User: How does this antibody Fv sit on its target, a ribbon-helix-helix domain-containing protein from Bartonella?

Target: MHENNPIDWKKAVPRKISVRIGGHTTSVSLEQPFLDILKAIARKKGQSLAFIITDFDSKRPQKASLSASLRVYALQYVLTQRL

Starting design: VH: EVQLQESGPSLVKPSQTLSLTCSVTGDSIEVGRWSWIRKFPGNKLEYMGYIFSKYLIYYHPSLKSRISITRDTSKNQHYLQLSSVTTEDTATYYCANLAESYWGEGTLVTVSA VL: DIVLTQSPATLSVTPGDSVSLSCRASQSVSNWLHWYQQKSHESPRLLIKYVSQSVSGIPSRFSGSGSGTDFTLSINSVETEDFGMYFCQQSAGLNYTFGGGTKLEIK

The predicted pose of the binder on its target:
Amino acid sequence: MHENNPIDWKKAVPRKISVRIGGHTTSVSLEQPFLDILKAIARKKGQSLAFIITDFDSKRPQKASLSASLRVYALQYVLTQRL
Amino acid sequence: EVQLQESGPSLVKPSQTLSLTCSVTGDSIEVGRWSWIRKFPGNKLEYMGYIFSKYLIYYHPSLKSRISITRDTSKNQHYLQLSSVTTEDTATYYCANLAESYWGEGTLVTVSA
Amino acid sequence: DIVLTQSPATLSVTPGDSVSLSCRASQSVSNWLHWYQQKSHESPRLLIKYVSQSVSGIPSRFSGSGSGTDFTLSINSVETEDFGMYFCQQSAGLNYTFGGGTKLEIK
């Protein structure tokens, strides 16, 4: 565990998020740190969080869970902003 | 057009806390490496740290006991606090986001008795 | 920390000359090496990212090469506006570091 940025265990609790697009309900379970990053990315792109979640759901292969895909996306975003 | 502007006192006494504000217009600070970088006399640059989000903050280990980087997303501002300063902290301080090629104009802070 | 050593410390040239600036890393930084220009009384400006990738708005006379620990910034046909400081920077480690700089000055 890195002493520079210790884990706040209260923030490792998943939260269920449900969204609707086109009459269909899509839900995910995400920890708040990932959710905050995804919300900020959506605002920066001028898109709703619901759109991003639904878009990932429609594009993911069956083996990739939606929640895991969104966590990986948030991680990749953080890593690709490294300059 | 994105602009970053540093503000704060230009003269700080030894043992005091140096406090600077970076005001950002034209882009949101909610994500990204919103950083503080300083240039010492003699042109040596030091990357001090960043705030990426509420939960992702990085400090250079040599500064970790003295540095705090915080933000106020409603004002679109991020802040540097450096405690217990000495004359060795005299530098030009920049706020930056290197991935986006954003740099502030820099502000000279002199630590002097 | 990863130390970046730039050479030469000062390079005196005549406009129109082509030059190369060196940056050597104390350990491999893979392709996480970037170049900046800083003119007097200005903020640094990103010239080249990830060793050799171009940056929008930067003249094509600037190019980068190298890998691992040895990197070069090349300026083909130096113009009077190019004089100033040049820094390399690495983002491979947790602690980003800058080189000590090369001053490009008129001969």
């Amino acid at each position: 565990m890195h002493e520079n940025n210790p884990i706040d265990w209260k923030k490792a609790v998943p939260r269920k998020i449900s969204v609707r697009i086109g009459g269909h309900t899509t839900s995910v379970s995400l920890e708040q740190p990932f959710l905050d990053i995804l919300k900020a990315i959506a605002r920066k792109k001028g898109q709703s969080l619901a759109f991003i979640i639904t878009d990932f759901d429609s594009k993911r292969p069956q083996k990739a869970s939606l929640s895991a895909s969104l966590r990986v996306y948030a991680l990749q975003y953080v890593l690709t902003q490294r300059l | 057009e994105v602009q970053l502007q540093e503000s704060g006192p230009s003269l700080v006494k030894p043992s005091q806390t140096l406090s600077l504000t970076c005001s950002v217009t034209g882009d949101s600070i909610e994500v990204g490496r919103w950083s503080w970088i300083r240039k010492f006399p003699g042109n040596k640059l030091e990357y001090m740290g960043y705030i990426f989000s509420k939960y992702l903050i990085y400090y250079h280990p040599s500064l970790k006991s003295r540095i705090s980087i915080t933000r106020d997303t409603s004002k679109n501002q991020h802040y540097l606090q450096l405690s217990s300063v000495t004359t060795e902290d005299t530098a030009t301080y920049y706020c930056a986001n290197l991935a986006e090629s954003y740099w502030g104009e820099g502000t000279l802070v002199t630590v002097s008795a | 920390d990863i130390v970046l050593t730039q050479s030469p410390a000062t390079l005196s040239v005549t406009p129109g000359d082509s030059v190369s600036l060196s940056c050597r890393a104390s350990q491999s930084v893979s392709n996480w090496l970037h170049w900046y220009q800083q003119k007097s009384h200005e903020s640094p400006r990103l010239l080249i990212k990830y060793v050799s990738q171009s940056v929008s708005g930067i003249p094509s006379r600037f190019s980068g090469s190298g890998s691992g620990t040895d990197f070069t910034l090349s300026i083909n046909s130096v113009e009077t506006e190019d004089f100033g400081m040049y820094f390399c920077q690495q983002s491979a480690g947790l602690n980003y570091t800058f080189g000590g700089g090369t001053k490009l000055e008129i001969k």

Expert: Heavy Asp27 and Glu30 form salt bridges with target Lys44 and Arg43, while heavy Val31, Phe52 and Tyr55 lie against the target's helices. The light chain and heavy Leu98 gather around the target's last residues, Arg82 and Leu83. Numbering is sequential along each chain. All structures and outcomes here are computed and would need experimental confirmation.

User: True or false: light S91G strengthens binding.

Expert: False; predicted binding is essentially unchanged. In CDR-L3, glycine keeps the backbone hydrogen bond to target Arg82 but gives up serine's packing against target Leu83. Other light residues gain contacts with that leucine, perhaps compensating. The starting design remains the baseline.

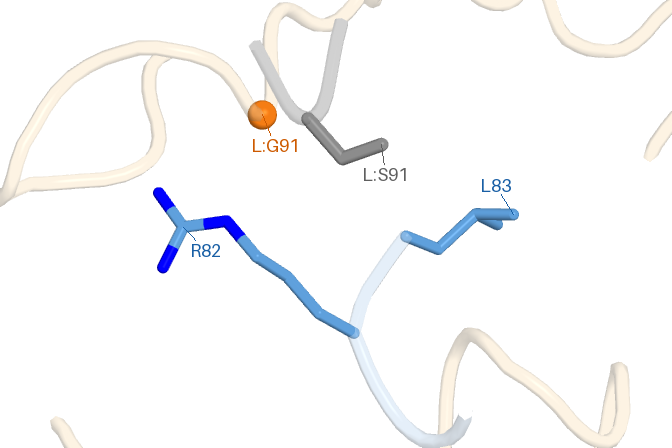
Light S91G beside target Arg82 and Leu83, with the old side chain gray, the new orange and target residues blue. In every panel, a dashed line is a polar contact in that particular model; the discussion ignores those that don't recur across predictions.

User: Does heavy L56N + light A92I reduce affinity?

Expert: Yes, predicted affinity decreases. In the baseline, heavy Leu56 in CDR-H2 rests on target Val78, and the backbone of light Ala92 in CDR-L3 hydrogen-bonds to target Arg82. The variant has no reliable pose, and neither substitution can be singled out.

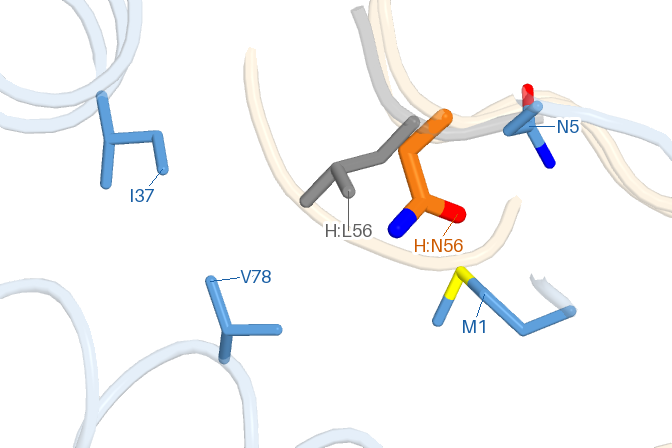
Heavy L56N with target Met1, Asn5, Ile37 and Val78.

User: How does heavy V31L look for binding?

Expert: Promising: modelled binding improves. This CDR-H1 residue keeps target Ala40 and Tyr77 and exchanges Ile37 for Ile41 and Lys44. The longer hydrophobic side chain probably fits this helical surface better. The variant becomes the baseline.

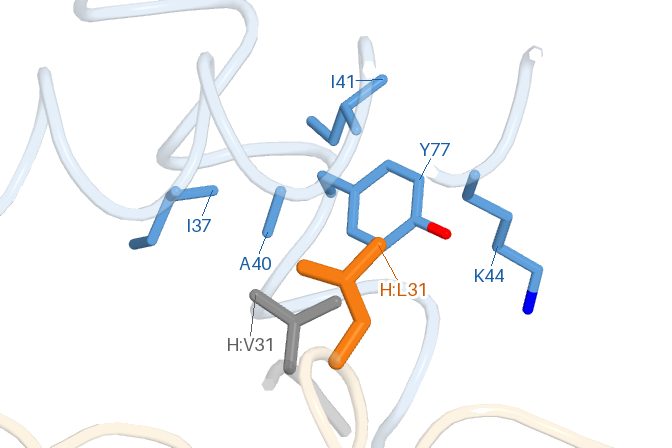
Heavy V31L with target Ile37, Ala40, Ile41, Lys44 and Tyr77.

User: Suppose heavy L98G were present. Would this be a poorer binder?

Expert: Yes, a far poorer one is predicted. Heavy Leu98 in CDR-H3 nestles against target Leu83. Glycine removes that side chain and may loosen the loop, though the variant's pose is too uncertain to show what happens.

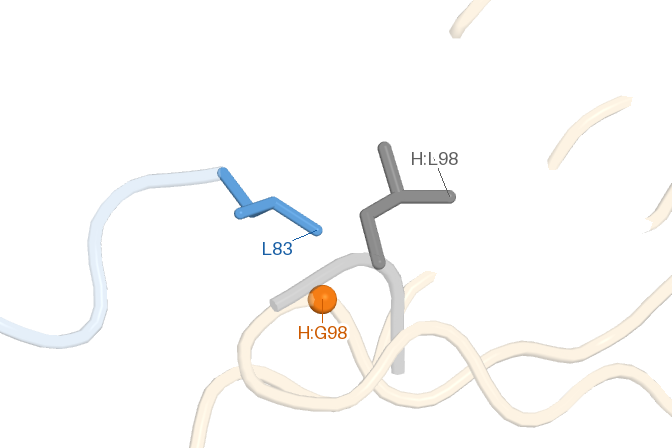
Heavy L98G beside target Leu83.

User: Briefly: heavy R33F and binding?

Expert: It is predicted to improve it. In CDR-H1, arginine hydrogen-bonds to the backbone of target Val78 and Gln81 and leans on target Arg82. Phenylalanine packs against these same residues, plausibly helped by removing a positive charge beside another. Heavy Ala99 also gains contact with target Arg82 and Leu83. The baseline takes this substitution.

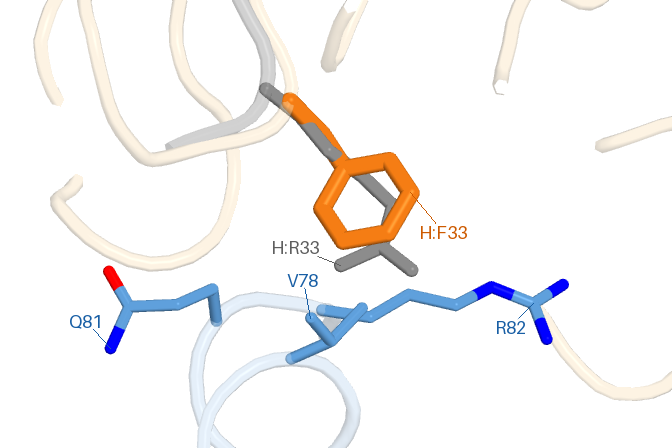
Heavy R33F with target Val78, Gln81 and Arg82.

User: True or false: heavy F33H strengthens binding.

Expert: False; computed binding gets weaker. Histidine meets the same residues and adds a hydrogen bond to the backbone of target Gln81, but heavy Ala99 loses target Arg82 and Leu83. The site seems to prefer a nonpolar ring, and phenylalanine stays.

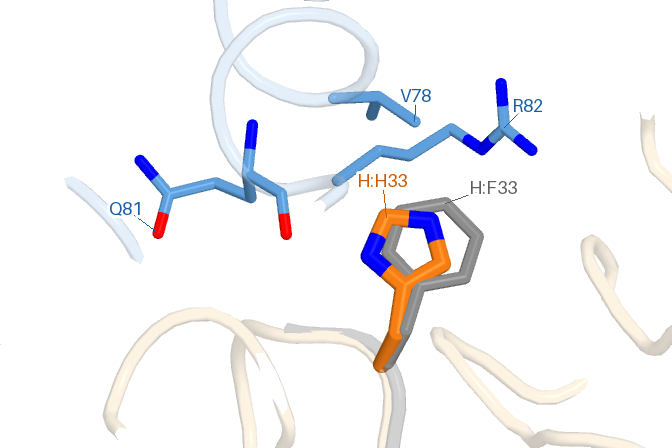
Heavy F33H with target Val78, Gln81 and Arg82.

User: Does light K49S reduce affinity?

Expert: No, predicted affinity seems steady. This framework lysine only grazes target Leu83, and serine makes no lasting contact, so apparently little is at stake. The baseline keeps lysine.

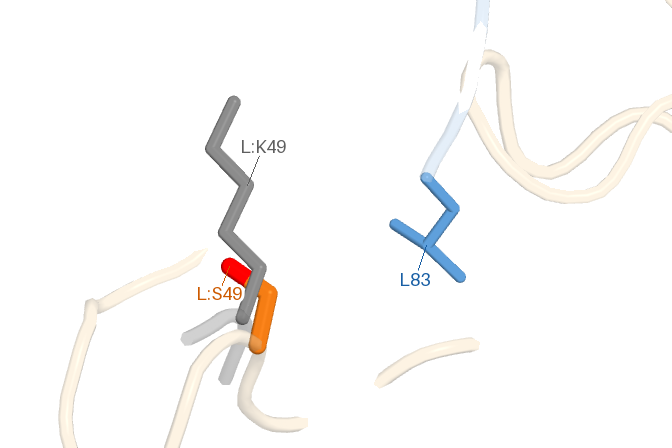
Light K49S beside target Leu83.

User: How does heavy F52I look for binding?

Expert: Poor; modelled binding deteriorates sharply. Heavy Phe52 in CDR-H2 covers target Val78 and Gln81, whereas isoleucine scarcely reaches the valine. Backbone hydrogen bonds from heavy Ile57 and Tyr59 to target Asn5 and Asn4 also disappear, suggesting that the ring helps seat its neighbors.

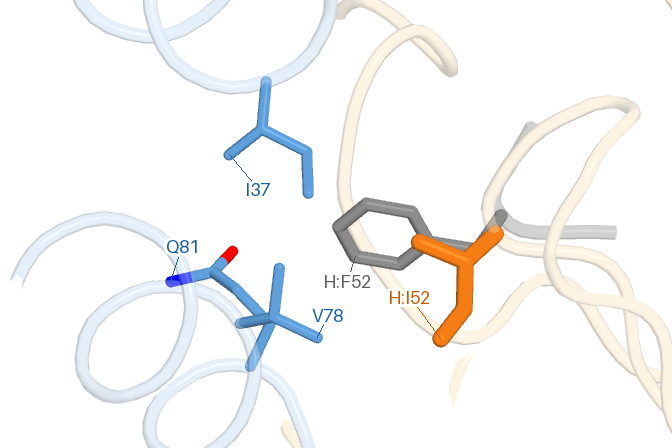
Heavy F52I with target Ile37, Val78 and Gln81.

User: Suppose heavy L31S + light Y50F were present. Would binding be poorer?

Expert: Yes, it is expected to be. Heavy Ser31 retains only target Ala40 from leucine's patch. In CDR-L2, light Phe50 packs against target Thr80 and Leu83 but loses tyrosine's hydrogen bond to the Leu83 backbone. The pose shifts too, and either substitution could be responsible.

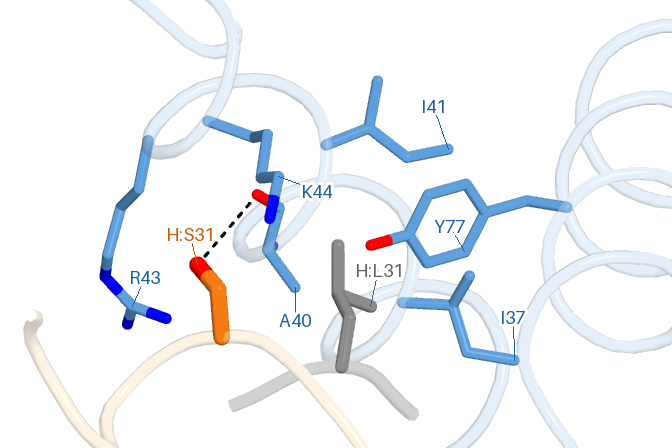
Heavy L31S with target Ile37, Ala40, Ile41, Arg43, Lys44 and Tyr77.

User: Briefly: heavy F52L and binding?

Expert: It greatly impairs predicted binding. Leucine keeps target Val78 but misses Gln81, and heavy Leu31 loses target Ile41 and Lys44. As with isoleucine, hydrophobicity alone seems unable to replace a broad, flat ring.

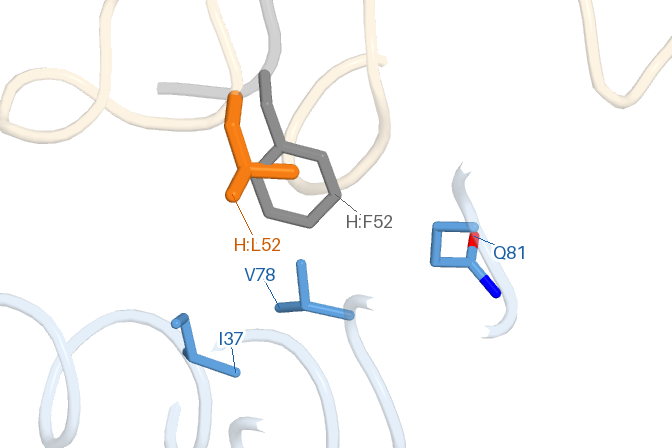
Heavy F52L with target Ile37, Val78 and Gln81.

User: True or false: light L94D strengthens binding.

Expert: False; predicted binding weakens. This CDR-L3 leucine has no stable target contact, and aspartate merely brushes target His2. Contacts around target Arg82 and Leu83 rearrange, but they do not clearly explain the decline.

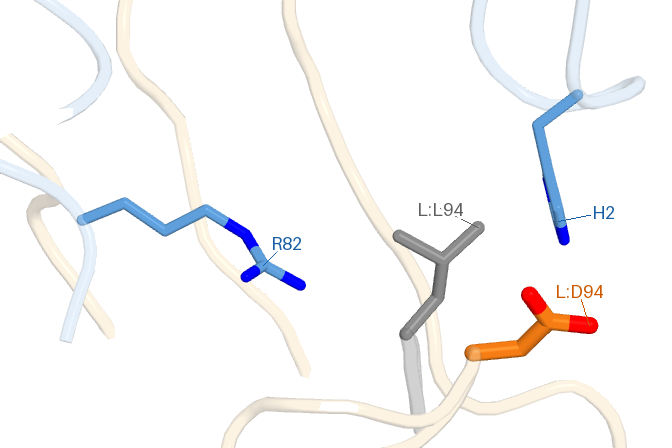
Light L94D with target His2 and Arg82.

User: Does heavy F52R reduce affinity?

Expert: Yes, computed affinity falls steeply. Arginine hydrogen-bonds to target Gln81 but gives up the ring's packing on Val78 and Gln81. Together with isoleucine and leucine, this suggests that the aromatic shape matters.

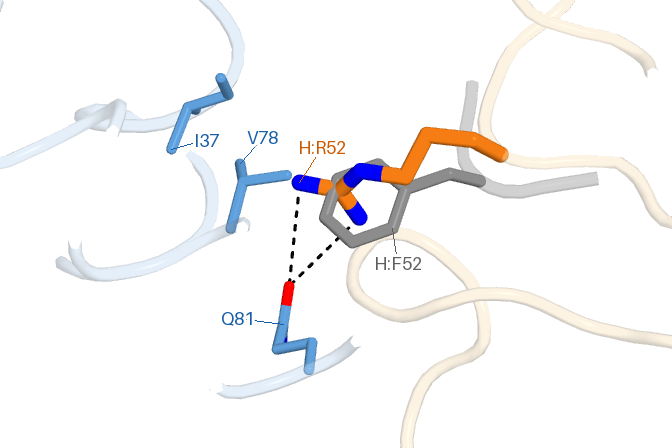
Heavy F52R with target Ile37, Val78 and Gln81.

User: How does heavy L56N look on its own?

Expert: Poor; predicted binding deteriorates. In the current baseline, leucine lightly touches target Asn5 and Val78, and asparagine keeps only the former. Heavy Tyr55 gains a hydrogen bond to target Asp36, but heavy Leu31 loses target Lys44 and heavy Phe52 loses target Gln81. The cost may therefore be indirect.

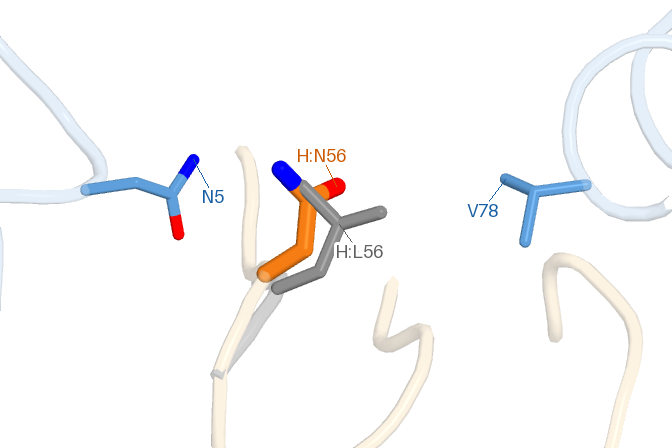
Heavy L56N with target Asn5 and Val78.

User: Suppose light Y96T were present. Would this be a poorer binder?

Expert: Yes, a poorer one is predicted. In CDR-L3, tyrosine both hydrogen-bonds to target Arg82 and packs against it. Threonine keeps only the bond, and heavy Ala99 loses target Arg82 and Leu83. The ring probably helps hold the target's tail.

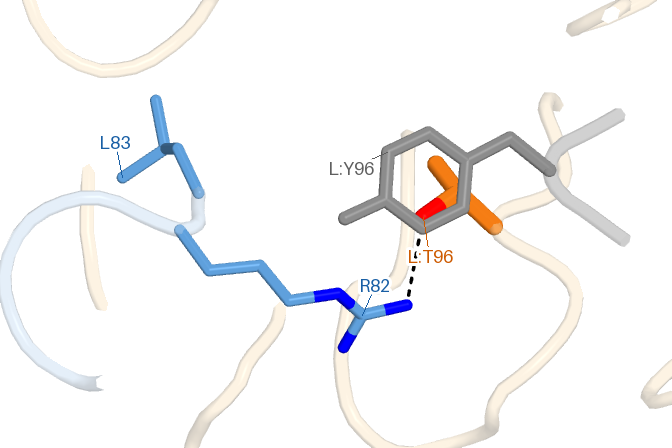
Light Y96T with target Arg82 and Leu83.

User: Briefly: light W32K and binding?

Expert: It improves modelled binding. The CDR-L1 tryptophan lies against target Leu83, which lysine hardly reaches. Hydrogen bonds from light Tyr50 to target Leu83 and light Ser91 to target Arg82 are also lost, so the contacts do not explain the gain. This variant is the new baseline.

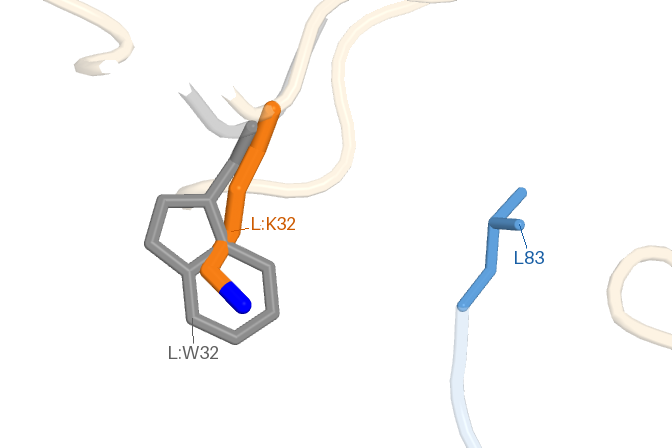
Light W32K beside target Leu83.

User: True or false: heavy G32H + heavy E100K strengthens binding.

Expert: True, predicted binding improves. In CDR-H1, glycine skims target Gln81, and histidine skims both Gln81 and Lys44. In CDR-H3, lysine drops glutamate's faint contact with target Gln81. These marginal contacts give no clear explanation, and neither substitution can be credited alone. Both join the baseline.

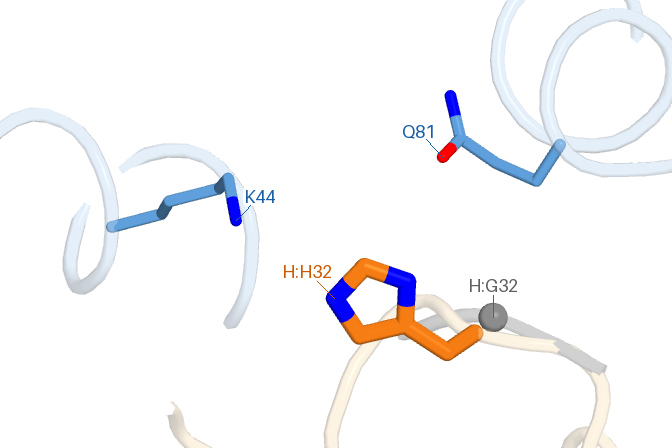
Heavy G32H with target Lys44 and Gln81.

User: Which design comes out best?

Expert: The one combining heavy V31L + G32H + R33F + E100K with light W32K. It is predicted to bind far better than the start, with a confidently modelled interface.

Final design: VH: EVQLQESGPSLVKPSQTLSLTCSVTGDSIELHFWSWIRKFPGNKLEYMGYIFSKYLIYYHPSLKSRISITRDTSKNQHYLQLSSVTTEDTATYYCANLAKSYWGEGTLVTVSA VL: DIVLTQSPATLSVTPGDSVSLSCRASQSVSNKLHWYQQKSHESPRLLIKYVSQSVSGIPSRFSGSGSGTDFTLSINSVETEDFGMYFCQQSAGLNYTFGGGTKLEIK

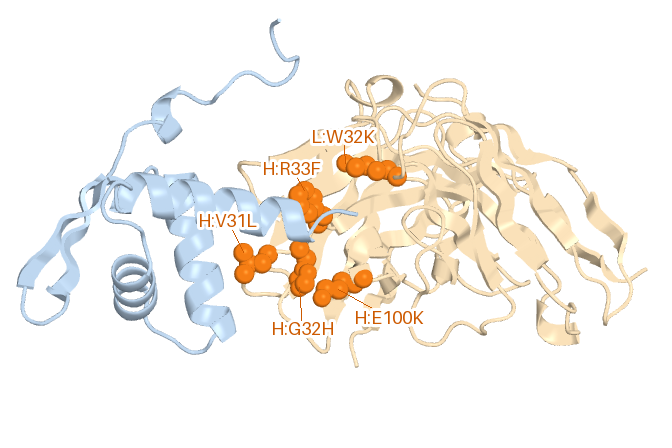
The whole final complex, with the target pale blue, the binder pale orange and side chains that differ from the start as orange spheres.

User: What does this target want from a binder?

Expert: The predictions favor nonpolar packing on its helices: leucine at heavy 31 against target Ala40, Ile41, Lys44 and Tyr77, and phenylalanines at heavy 33 and 52 over target Val78 and Gln81. The salt bridges from acidic heavy Asp27 and Glu30 persist, though no variant tests them. Around target Arg82 and Leu83, the predictions favor keeping the ring of light Tyr96 and the bulk of heavy Leu98.

They also favor light Lys32 and the pairing of heavy His32 with heavy Lys100, for unclear reasons. They disfavor aliphatic side chains or arginine at heavy 52, glycine at heavy 98, arginine or histidine at heavy 33, asparagine at heavy 56 and aspartate at light 94. At the aromatic positions heavy 33, heavy 52 and light 96, a hydrogen bond does not appear to make up for replacing the ring that fits.